# Reshaping a minibinder for a YdgH/BhsA/McbA-like protein

The surface this binder covers spans a helix with hydrophobic and acidic side chains, a neighboring strand and a largely polar loop. It belongs to a YdgH/BhsA/McbA-like domain-containing protein from Enterobacterales.

Target sequence: MKTYTIATTLALLLSATSAFAASQIDARQAMDQQRIGAVRIQIPNGTLEQAVDALAQKTTQQGGNYFQITSIGSTGMGSNTTATAEIYK

Starting binder, 74 residues: DNPPPGSPGSPLSFVEFLDFVRSLGAKYFPHNPKAFEKFRAKMIRYYRRNAKKKSAAEMVNEITTMAKEFAAAQ

Computed backbone of the complex, before any changes:
């Protein structure tokens, strides 16, 4: 009989922490939601996927359930990817 | 001939578009290459119709919605 059962249970709880990222919505879907604010991110040499994921994480950090991207792309002379989104409950 | 830097309405390049569609393929169709190929073909047609008319943000939002809907219908 092994004494490690409690440690195994704790590891399973930790692996479930990524399930609650905010959902990306479009402008039509956003009409049905309550706006709570806006977020902005910058990623040096970032991809669109990385920018969208960063917006999702920041939306969750501010208590939002949904985000609608309002701008995304390079900010001029560099490869810095910038994105903004409106966030919603 | 001084366009504003960091314009949020900048067009989505075809290279960026294909990379984003590929990333959605990995997310929504990880074990279904036939569904991904159908989705990718639909997105290329969408890009051709809309790239001159829609901002990068509009297209990224809409492509993501279409990926979710297409995956749910499989």
């Amino acid at each position: 009989m092994k004494t490690y059962t409690i440690a195994t249970t704790l590891a399973l709880l930790l692996s479930a922490t990524s399930a609650f990222a905010a959902s990306q919505i479009d402008a039509r879907q956003a009409m049905d939601q309550q706006r709570i604010g806006a977020v902005r991110i910058q990623i040096p040499n970032g991809t669109l996927e990385q920018a969208v994921d960063a917006l999702a994480q920041k939306t969750t950090q501010q208590g939002g359930n949904y985000f609608q991207i309002t701008s995304i792309g390079s900010t001029g002379m560099g490869s810095n990817t910038t994105a903004t989104a409106e966030i919603y409950k | 001939d001084n366009p504003p830097p960091g314009s949020p309405g900048s067009p989505l390049s075809f290279v960026e578009f294909l990379d984003f569609v590929r990333s959605l393929g990995a997310k929504y169709f990880p074990h279904n290459p036939k569904a991904f190929e159908k989705f990718r073909a639909k997105m290329i047609r969408y890009y051709r119709r809309n790239a001159k008319k829609k901002s990068a943000a509009e297209m990224v939002n809409e492509i993501t919605t279409m990926a979710k809907e297409f995956a749910a219908a499989q």

The binder's first helix lies against Leu48, Glu49, Val52 and Asp53 of the target helix. Its third helix meets the target strand around Ile69 and the target loop at Gln24 and Asp26. All structures and binding outcomes here come from computation, and none has been measured.

Each variant is built on the running best and compared with it, beginning with the starting binder. Mutations always refer to the binder.

## 1. What does F20I+R22K do?

In the binder's first helix, Phe20 rests against target Leu48, Glu49 and Val52, while Arg22 only grazes Glu49. The pair is predicted to weaken binding greatly. Ile20 reaches only Leu48, and Lys22 has no lasting contact. Binder Glu16 gains contact with Leu48, but binder Val60 loses its backbone hydrogen bond to target Gln24. Reduced coverage of the target helix may explain the loss, though the mutations are not tested separately.

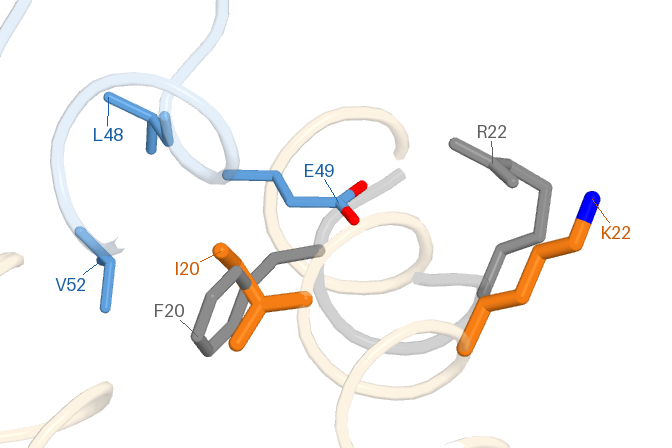
F20I+R22K near target Leu48, Glu49 and Val52, with old side chains gray, new ones orange and target residues blue. In every panel, a dashed line is a polar contact in that particular model; the text goes by what most predictions agree on, which may be fewer bonds.

## 2. How does A56M fare?

Ala56, in the binder's third helix, just brushes target Ile72. Methionine here is computed to be unfavorable. It settles against Ile72 and binder Glu16 meets target Leu48, but the binder shifts, suggesting that the longer side chain fits only by disturbing the wider interface.

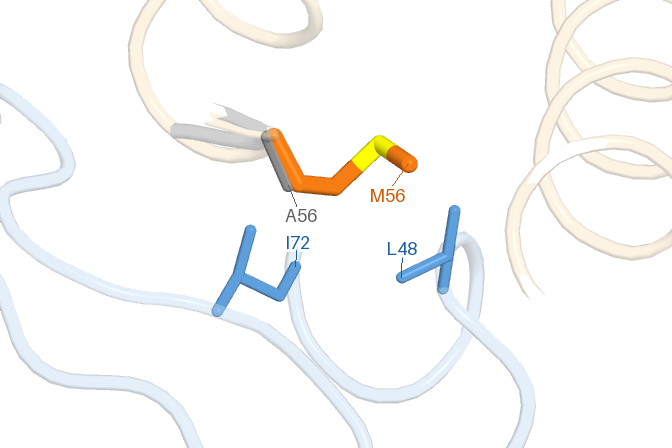
A56M with target Leu48 and Ile72.

## 3. What follows from F20L?

Leucine replaces the binder's Phe20 ring, which covers target Leu48, Glu49 and Val52. The mutation is predicted to weaken binding sharply. No reliable bound arrangement emerges, so there are no contacts to interpret, but hydrophobic character alone seems insufficient here.

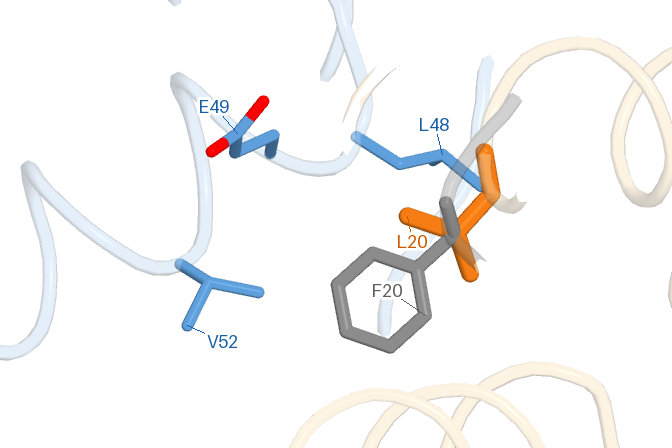
F20L with target Leu48, Glu49 and Val52.

## 4. What happens with P8N+S23H?

Pro8, in a binder loop, skims target Ser71 and Ile72, and Ser23, in the first helix, leans on target Glu49. Together the mutations are computed to be unfavorable. Asn8 finds no steady partner, while His23 stays against Glu49 and hydrogen-bonds to it. Binder Thr65 loses its hydrogen bond to target Asp26. That loss, or a looser loop without proline, could outweigh the new bond.

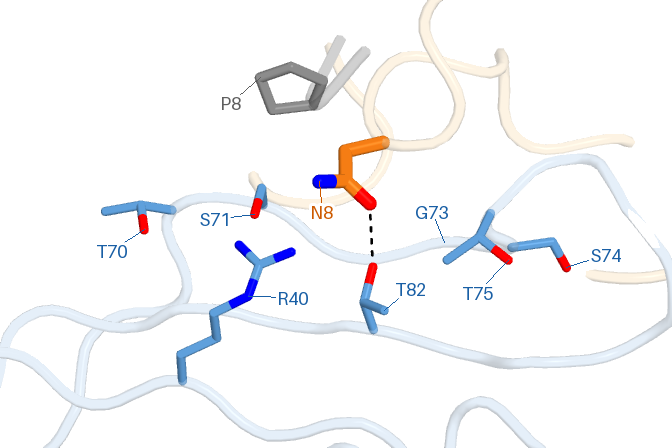
P8N with nearby target residues, including Thr70, Ser71 and Gly73.

## 5. How does F20Y compare?

This mutation adds a hydroxyl to the binder ring that sits on target Leu48, Glu49 and Val52. It is predicted to strengthen binding, and the variant becomes the running best. Tyr20 keeps the packing and hydrogen-bonds to target Gln24, while binder Arg22 gains a salt bridge to Glu49. The likely advantage is added polar contact without sacrificing the ring.

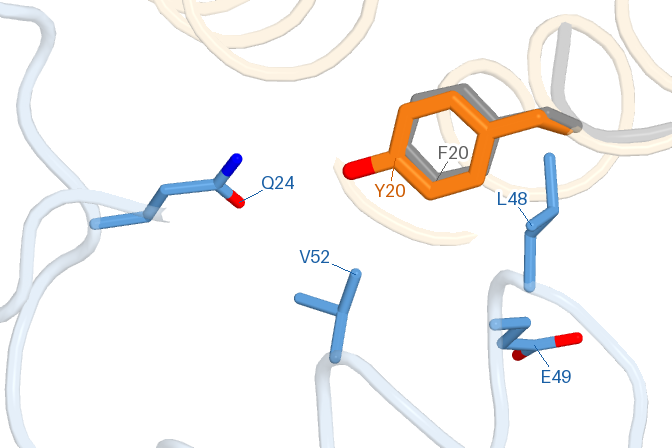
F20Y with target Gln24, Leu48, Glu49 and Val52.

## 6. What is the effect of T64V?

Thr64, in the binder's third helix, lies against target Gln24 and hydrogen-bonds to it. Valine, similar in shape but nonpolar, is computed to be strongly unfavorable. It still touches Gln24, but the hydrogen bond disappears, the binder moves, and binder Arg22 loses its salt bridge to target Glu49. The hydroxyl probably helps position the helix against the polar loop.

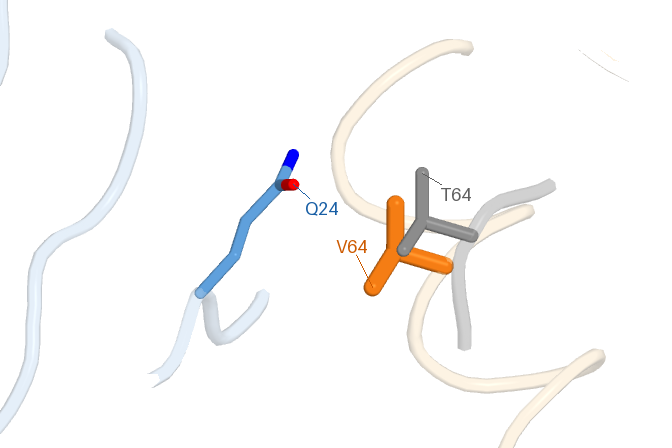
T64V beside target Gln24.

## 7. What does Y20R change?

Binder Tyr20 links target Gln24 with the patch formed by Leu48, Glu49 and Val52. Arginine is predicted to weaken binding substantially. It retains the Gln24 hydrogen bond and Leu48 contact and forms a salt bridge with Glu49, but leaves Val52. Binder Arg22 and Ser23 also lose hold of Glu49. A flexible, charged chain appears to be a poor substitute for a ring on this partly hydrophobic patch.

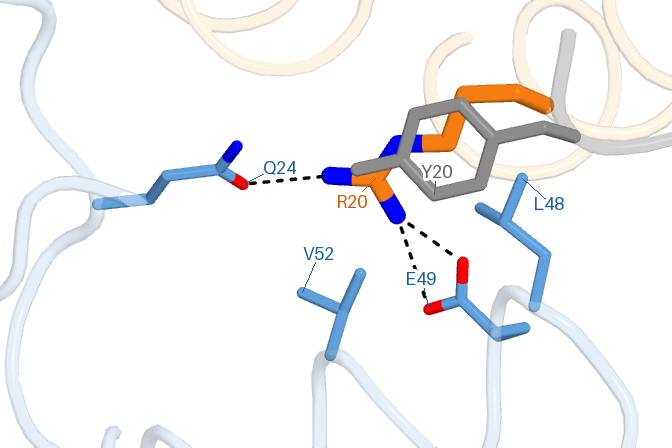
Y20R with target Gln24, Leu48, Glu49 and Val52.

## 8. How does A57Y+K68Y turn out?

In the binder's third helix, Ala57 nestles against target Ile69, Thr70 and Ser71, and Lys68 hydrogen-bonds to the backbone of target Gln24. The combination is computed to be highly unfavorable. Tyr57 touches the same strand residues, but Tyr68 makes no stable contact. Hydrogen bonds from binder Tyr20 to Gln24 and binder Thr65 to target Asp26 also vanish. Crowding at the strand, removal of the lysine, or both could be responsible.

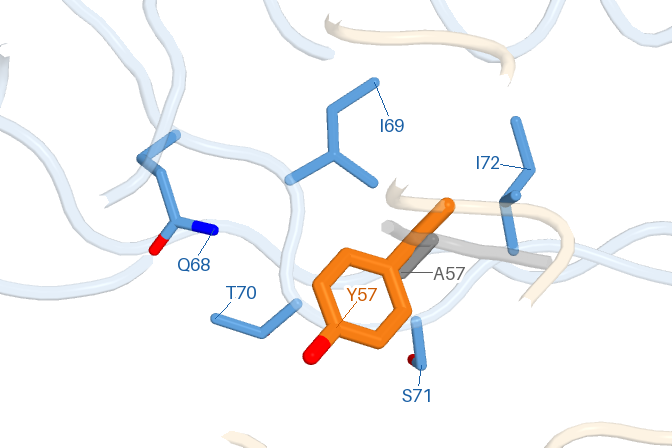
A57Y beside the target strand from Gln68 to Ile72.

## 9. What comes of A56W?

Tryptophan replaces binder Ala56, which lies at the edge of target Ile72. This variant is predicted to weaken binding. Trp56 reaches target Leu48 as well as Ile72, but the binder repositions. Its Tyr20 and Thr64 lose their hydrogen bonds to target Gln24, although its Asn61 gains a backbone bond there. As with methionine, extra bulk seems to displace the binder.

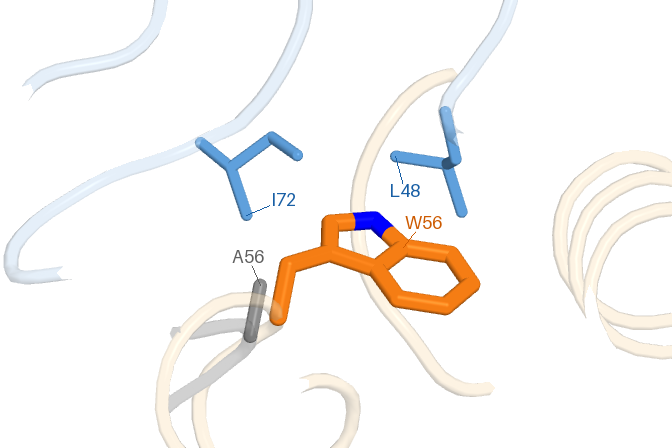
A56W with target Leu48 and Ile72.

## 10. What does T65L do?

In the running best, Thr65 of the third helix hydrogen-bonds to target Asp26 and Gln29. Leucine is computed to be very unfavorable. It lies against the same residues without bonding to them, and binder Pro8 moves onto target Ser71. Covering polar groups with a larger, nonpolar side chain may account for the cost.

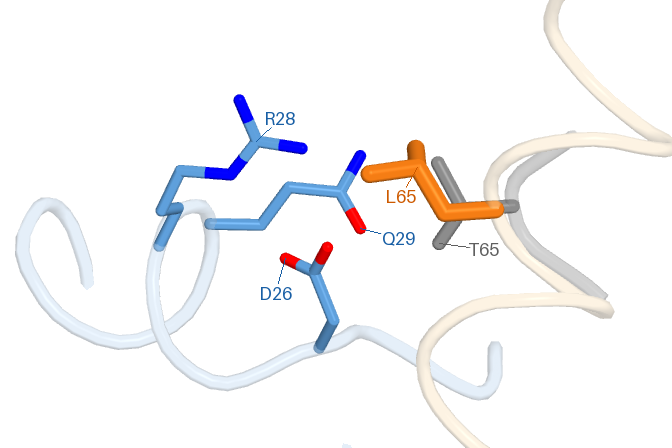
T65L with target Asp26, Arg28 and Gln29.

## 11. How does P8Y fare?

The binder's loop residue Pro8 makes only glancing contact with target Ser71. With tyrosine there, predicted binding is essentially unchanged, and the mutation is not kept. Tyr8 forms no persistent contact, suggesting that this position is peripheral.

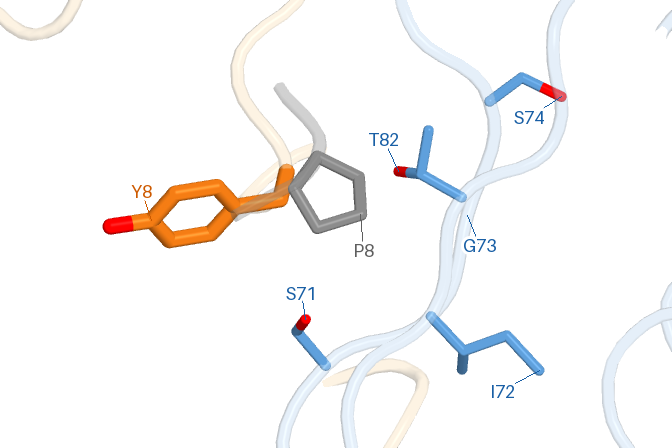
P8Y with target Ser71, Ile72, Gly73, Ser74 and Thr82.

## 12. What happens with K27R?

Lys27, in the binder's first helix, forms a salt bridge with target Asp53. Arginine is computed to be favorable and joins F20Y in the running best. Arg27 pairs with target Glu49 as well as Asp53, so its broad charged group plausibly suits this acidic patch. Elsewhere, binder Arg22 releases Glu49, and binder Tyr20 and Thr64 lose their hydrogen bonds to target Gln24 as binder Asn61 gains a backbone bond to it. Those lost bonds therefore seem dispensable in this setting.

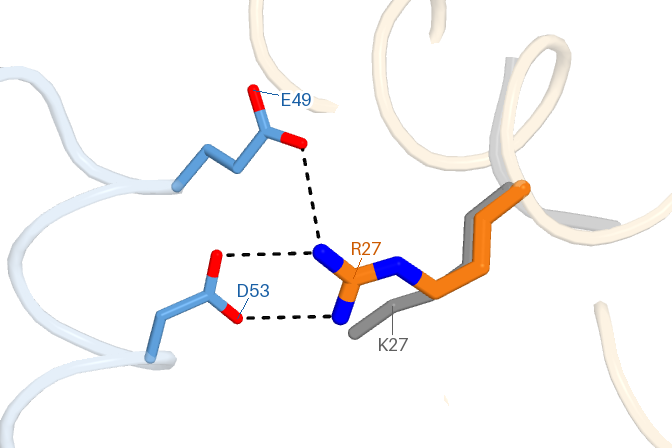
K27R with target Glu49 and Asp53.

## 13. What is the effect of T65Q?

Binder Thr65 now hydrogen-bonds to target Gln29 alone. Glutamine is predicted to weaken binding. It keeps that bond, touches target Asp26 and bonds to the backbone of target Gln24. Binder Arg22, Val60 and Thr64 recover polar contacts, while binder Asn61 loses its backbone bond to Gln24. These mostly added contacts do not explain the result.

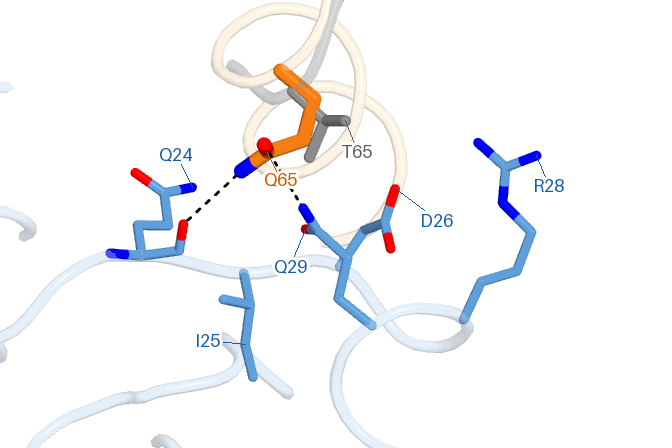
T65Q with target Gln24, Ile25, Asp26, Arg28 and Gln29.

## 14. How does T65V+K68R compare?

Binder Thr65 bonds to target Gln29, and binder Lys68 to the backbone of target Gln24. The pair is predicted to strengthen binding, and both mutations enter the running best. Val65 fits against target Ile25, Asp26 and Gln29, while Arg68 preserves the backbone interaction. Binder Thr64 regains its hydrogen bond to Gln24 as binder Asn61 gives up its backbone bond. Valine's compact, threonine-like shape may fit where leucine and glutamine do not, but its contribution cannot be separated from arginine's.

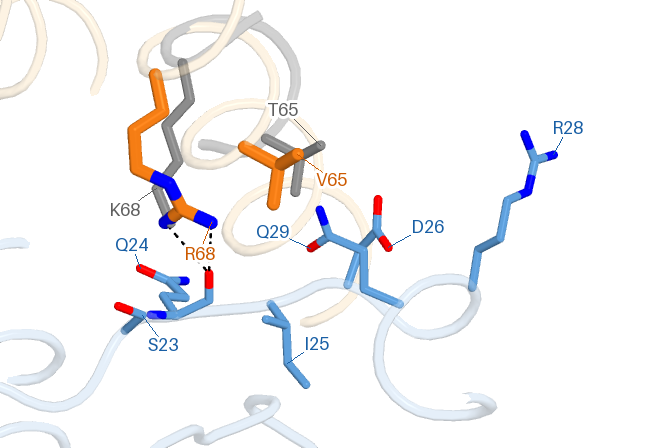
T65V+K68R with nearby target residues, including Gln24, Ile25, Asp26 and Gln29.

## 15. What follows from R27A+N61A?

Binder Arg27 pairs with target Glu49 and Asp53. Asn61, in the binder's third helix, hydrogen-bonds to target Gln24 and the Ile69 backbone, and rests against target Asp26, Gln68 and Ile69. The double mutation is computed to be strongly unfavorable. Ala27 has no steady contact, and Ala61 retains only Asp26. Losing the salt bridges and the link between loop and strand probably explains this, in unknown proportions.

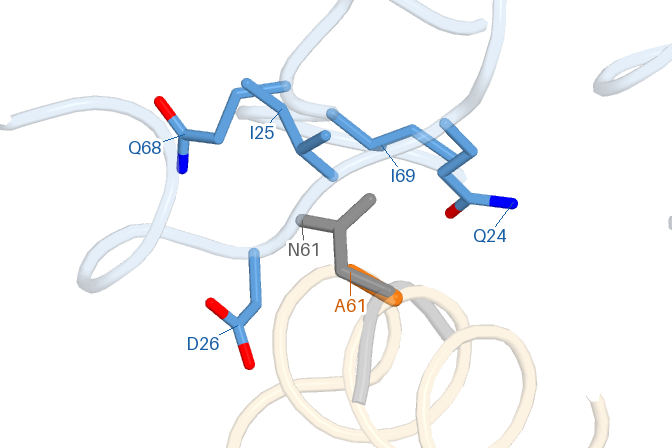
N61A with target Gln24, Ile25, Asp26, Gln68 and Ile69.

## 16. What does G6L change?

Gly6 sits in a binder loop without any regular target contact. Leucine is computed to be about neutral and is not carried forward. It also fails to engage the target, probably because it lies too far away.

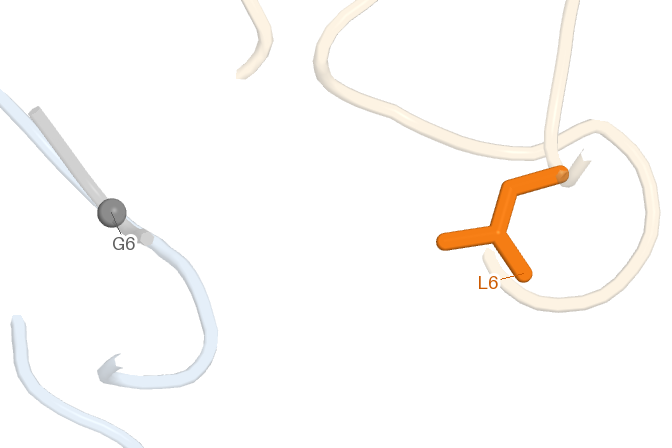
G6L, with the old binder overlaid on the new pose and no target residue near enough to draw.

## 17. How does R27K turn out?

This mutation restores lysine in place of binder Arg27, which spans target Glu49 and Asp53. Predicted binding stays about the same, so the running best keeps arginine. Lys27 pairs only with Asp53. Arginine's earlier advantage may depend on the surrounding sequence, which now includes T65V+K68R, and a positive charge facing Asp53 may be enough.

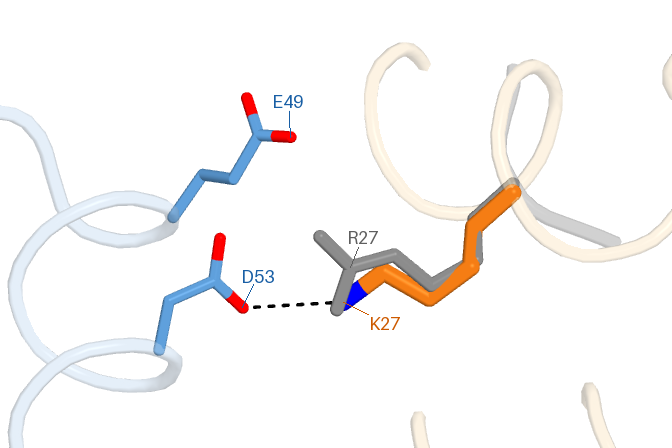
R27K with target Glu49 and Asp53.

## 18. What comes of G6Q?

Glutamine replaces the binder's loop residue Gly6, which has no settled partner on the target. It makes no appreciable difference to predicted binding, and glycine stays. Gln6 grazes target Thr70 and Ser71, apparently too lightly to matter.

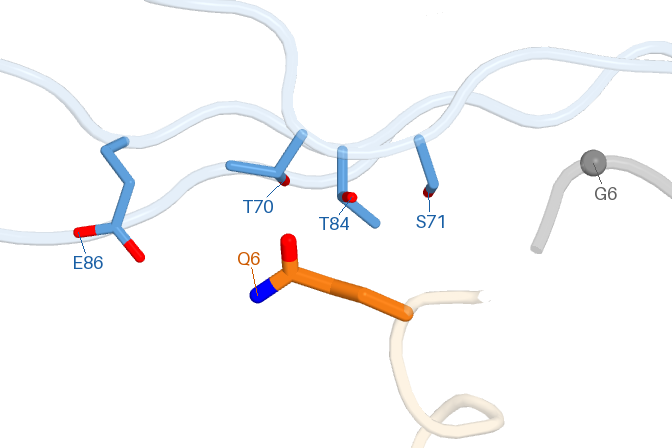
G6Q near target Thr70, Ser71, Thr84 and Glu86, with the old binder overlaid on the new pose.

## Which design is best overall?

The best design carries F20Y+K27R+T65V+K68R, a combination predicted to strengthen binding greatly over the start.

Final sequence: DNPPPGSPGSPLSFVEFLDYVRSLGARYFPHNPKAFEKFRAKMIRYYRRNAKKKSAAEMVNEITVMAREFAAAQ

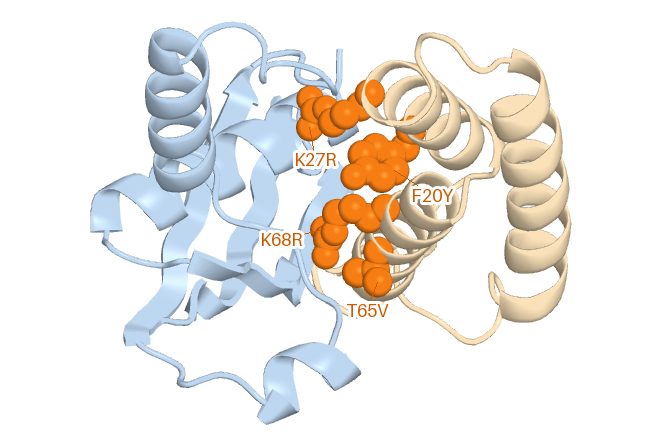
The final complex, with the target pale blue, the binder pale orange and side chains that differ from the start as orange spheres.

## What does this target want from a binder?

Against the target helix, the predictions favor an aromatic ring at binder position 20, covering Leu48, Glu49 and Val52. Tyrosine does best, although its hydrogen bond to target Gln24 is absent from the final model. They also favor a positive charge at binder position 27 facing target Asp53, with arginine and lysine comparable in the final design.

Along the target strand and loop, the favored binder keeps small residues at 56 and 57, asparagine at 61 to link target Gln24 with the Ile69 backbone, and threonine at 64 beside Gln24. It combines compact valine at 65 with arginine at 68, which donates a hydrogen bond to the loop backbone. The evidence for positions 57, 61 and 68, and for valine at 65, comes only from paired mutations.

The predictions argue against replacing the ring at binder position 20 with an aliphatic or charged chain, adding bulk at 56, removing the hydroxyl at 64, or lengthening the side chain at 65. The mutations tried at loop positions 6 and 8 offer no computed gain, and extra contacts alone are an unreliable guide to a better design.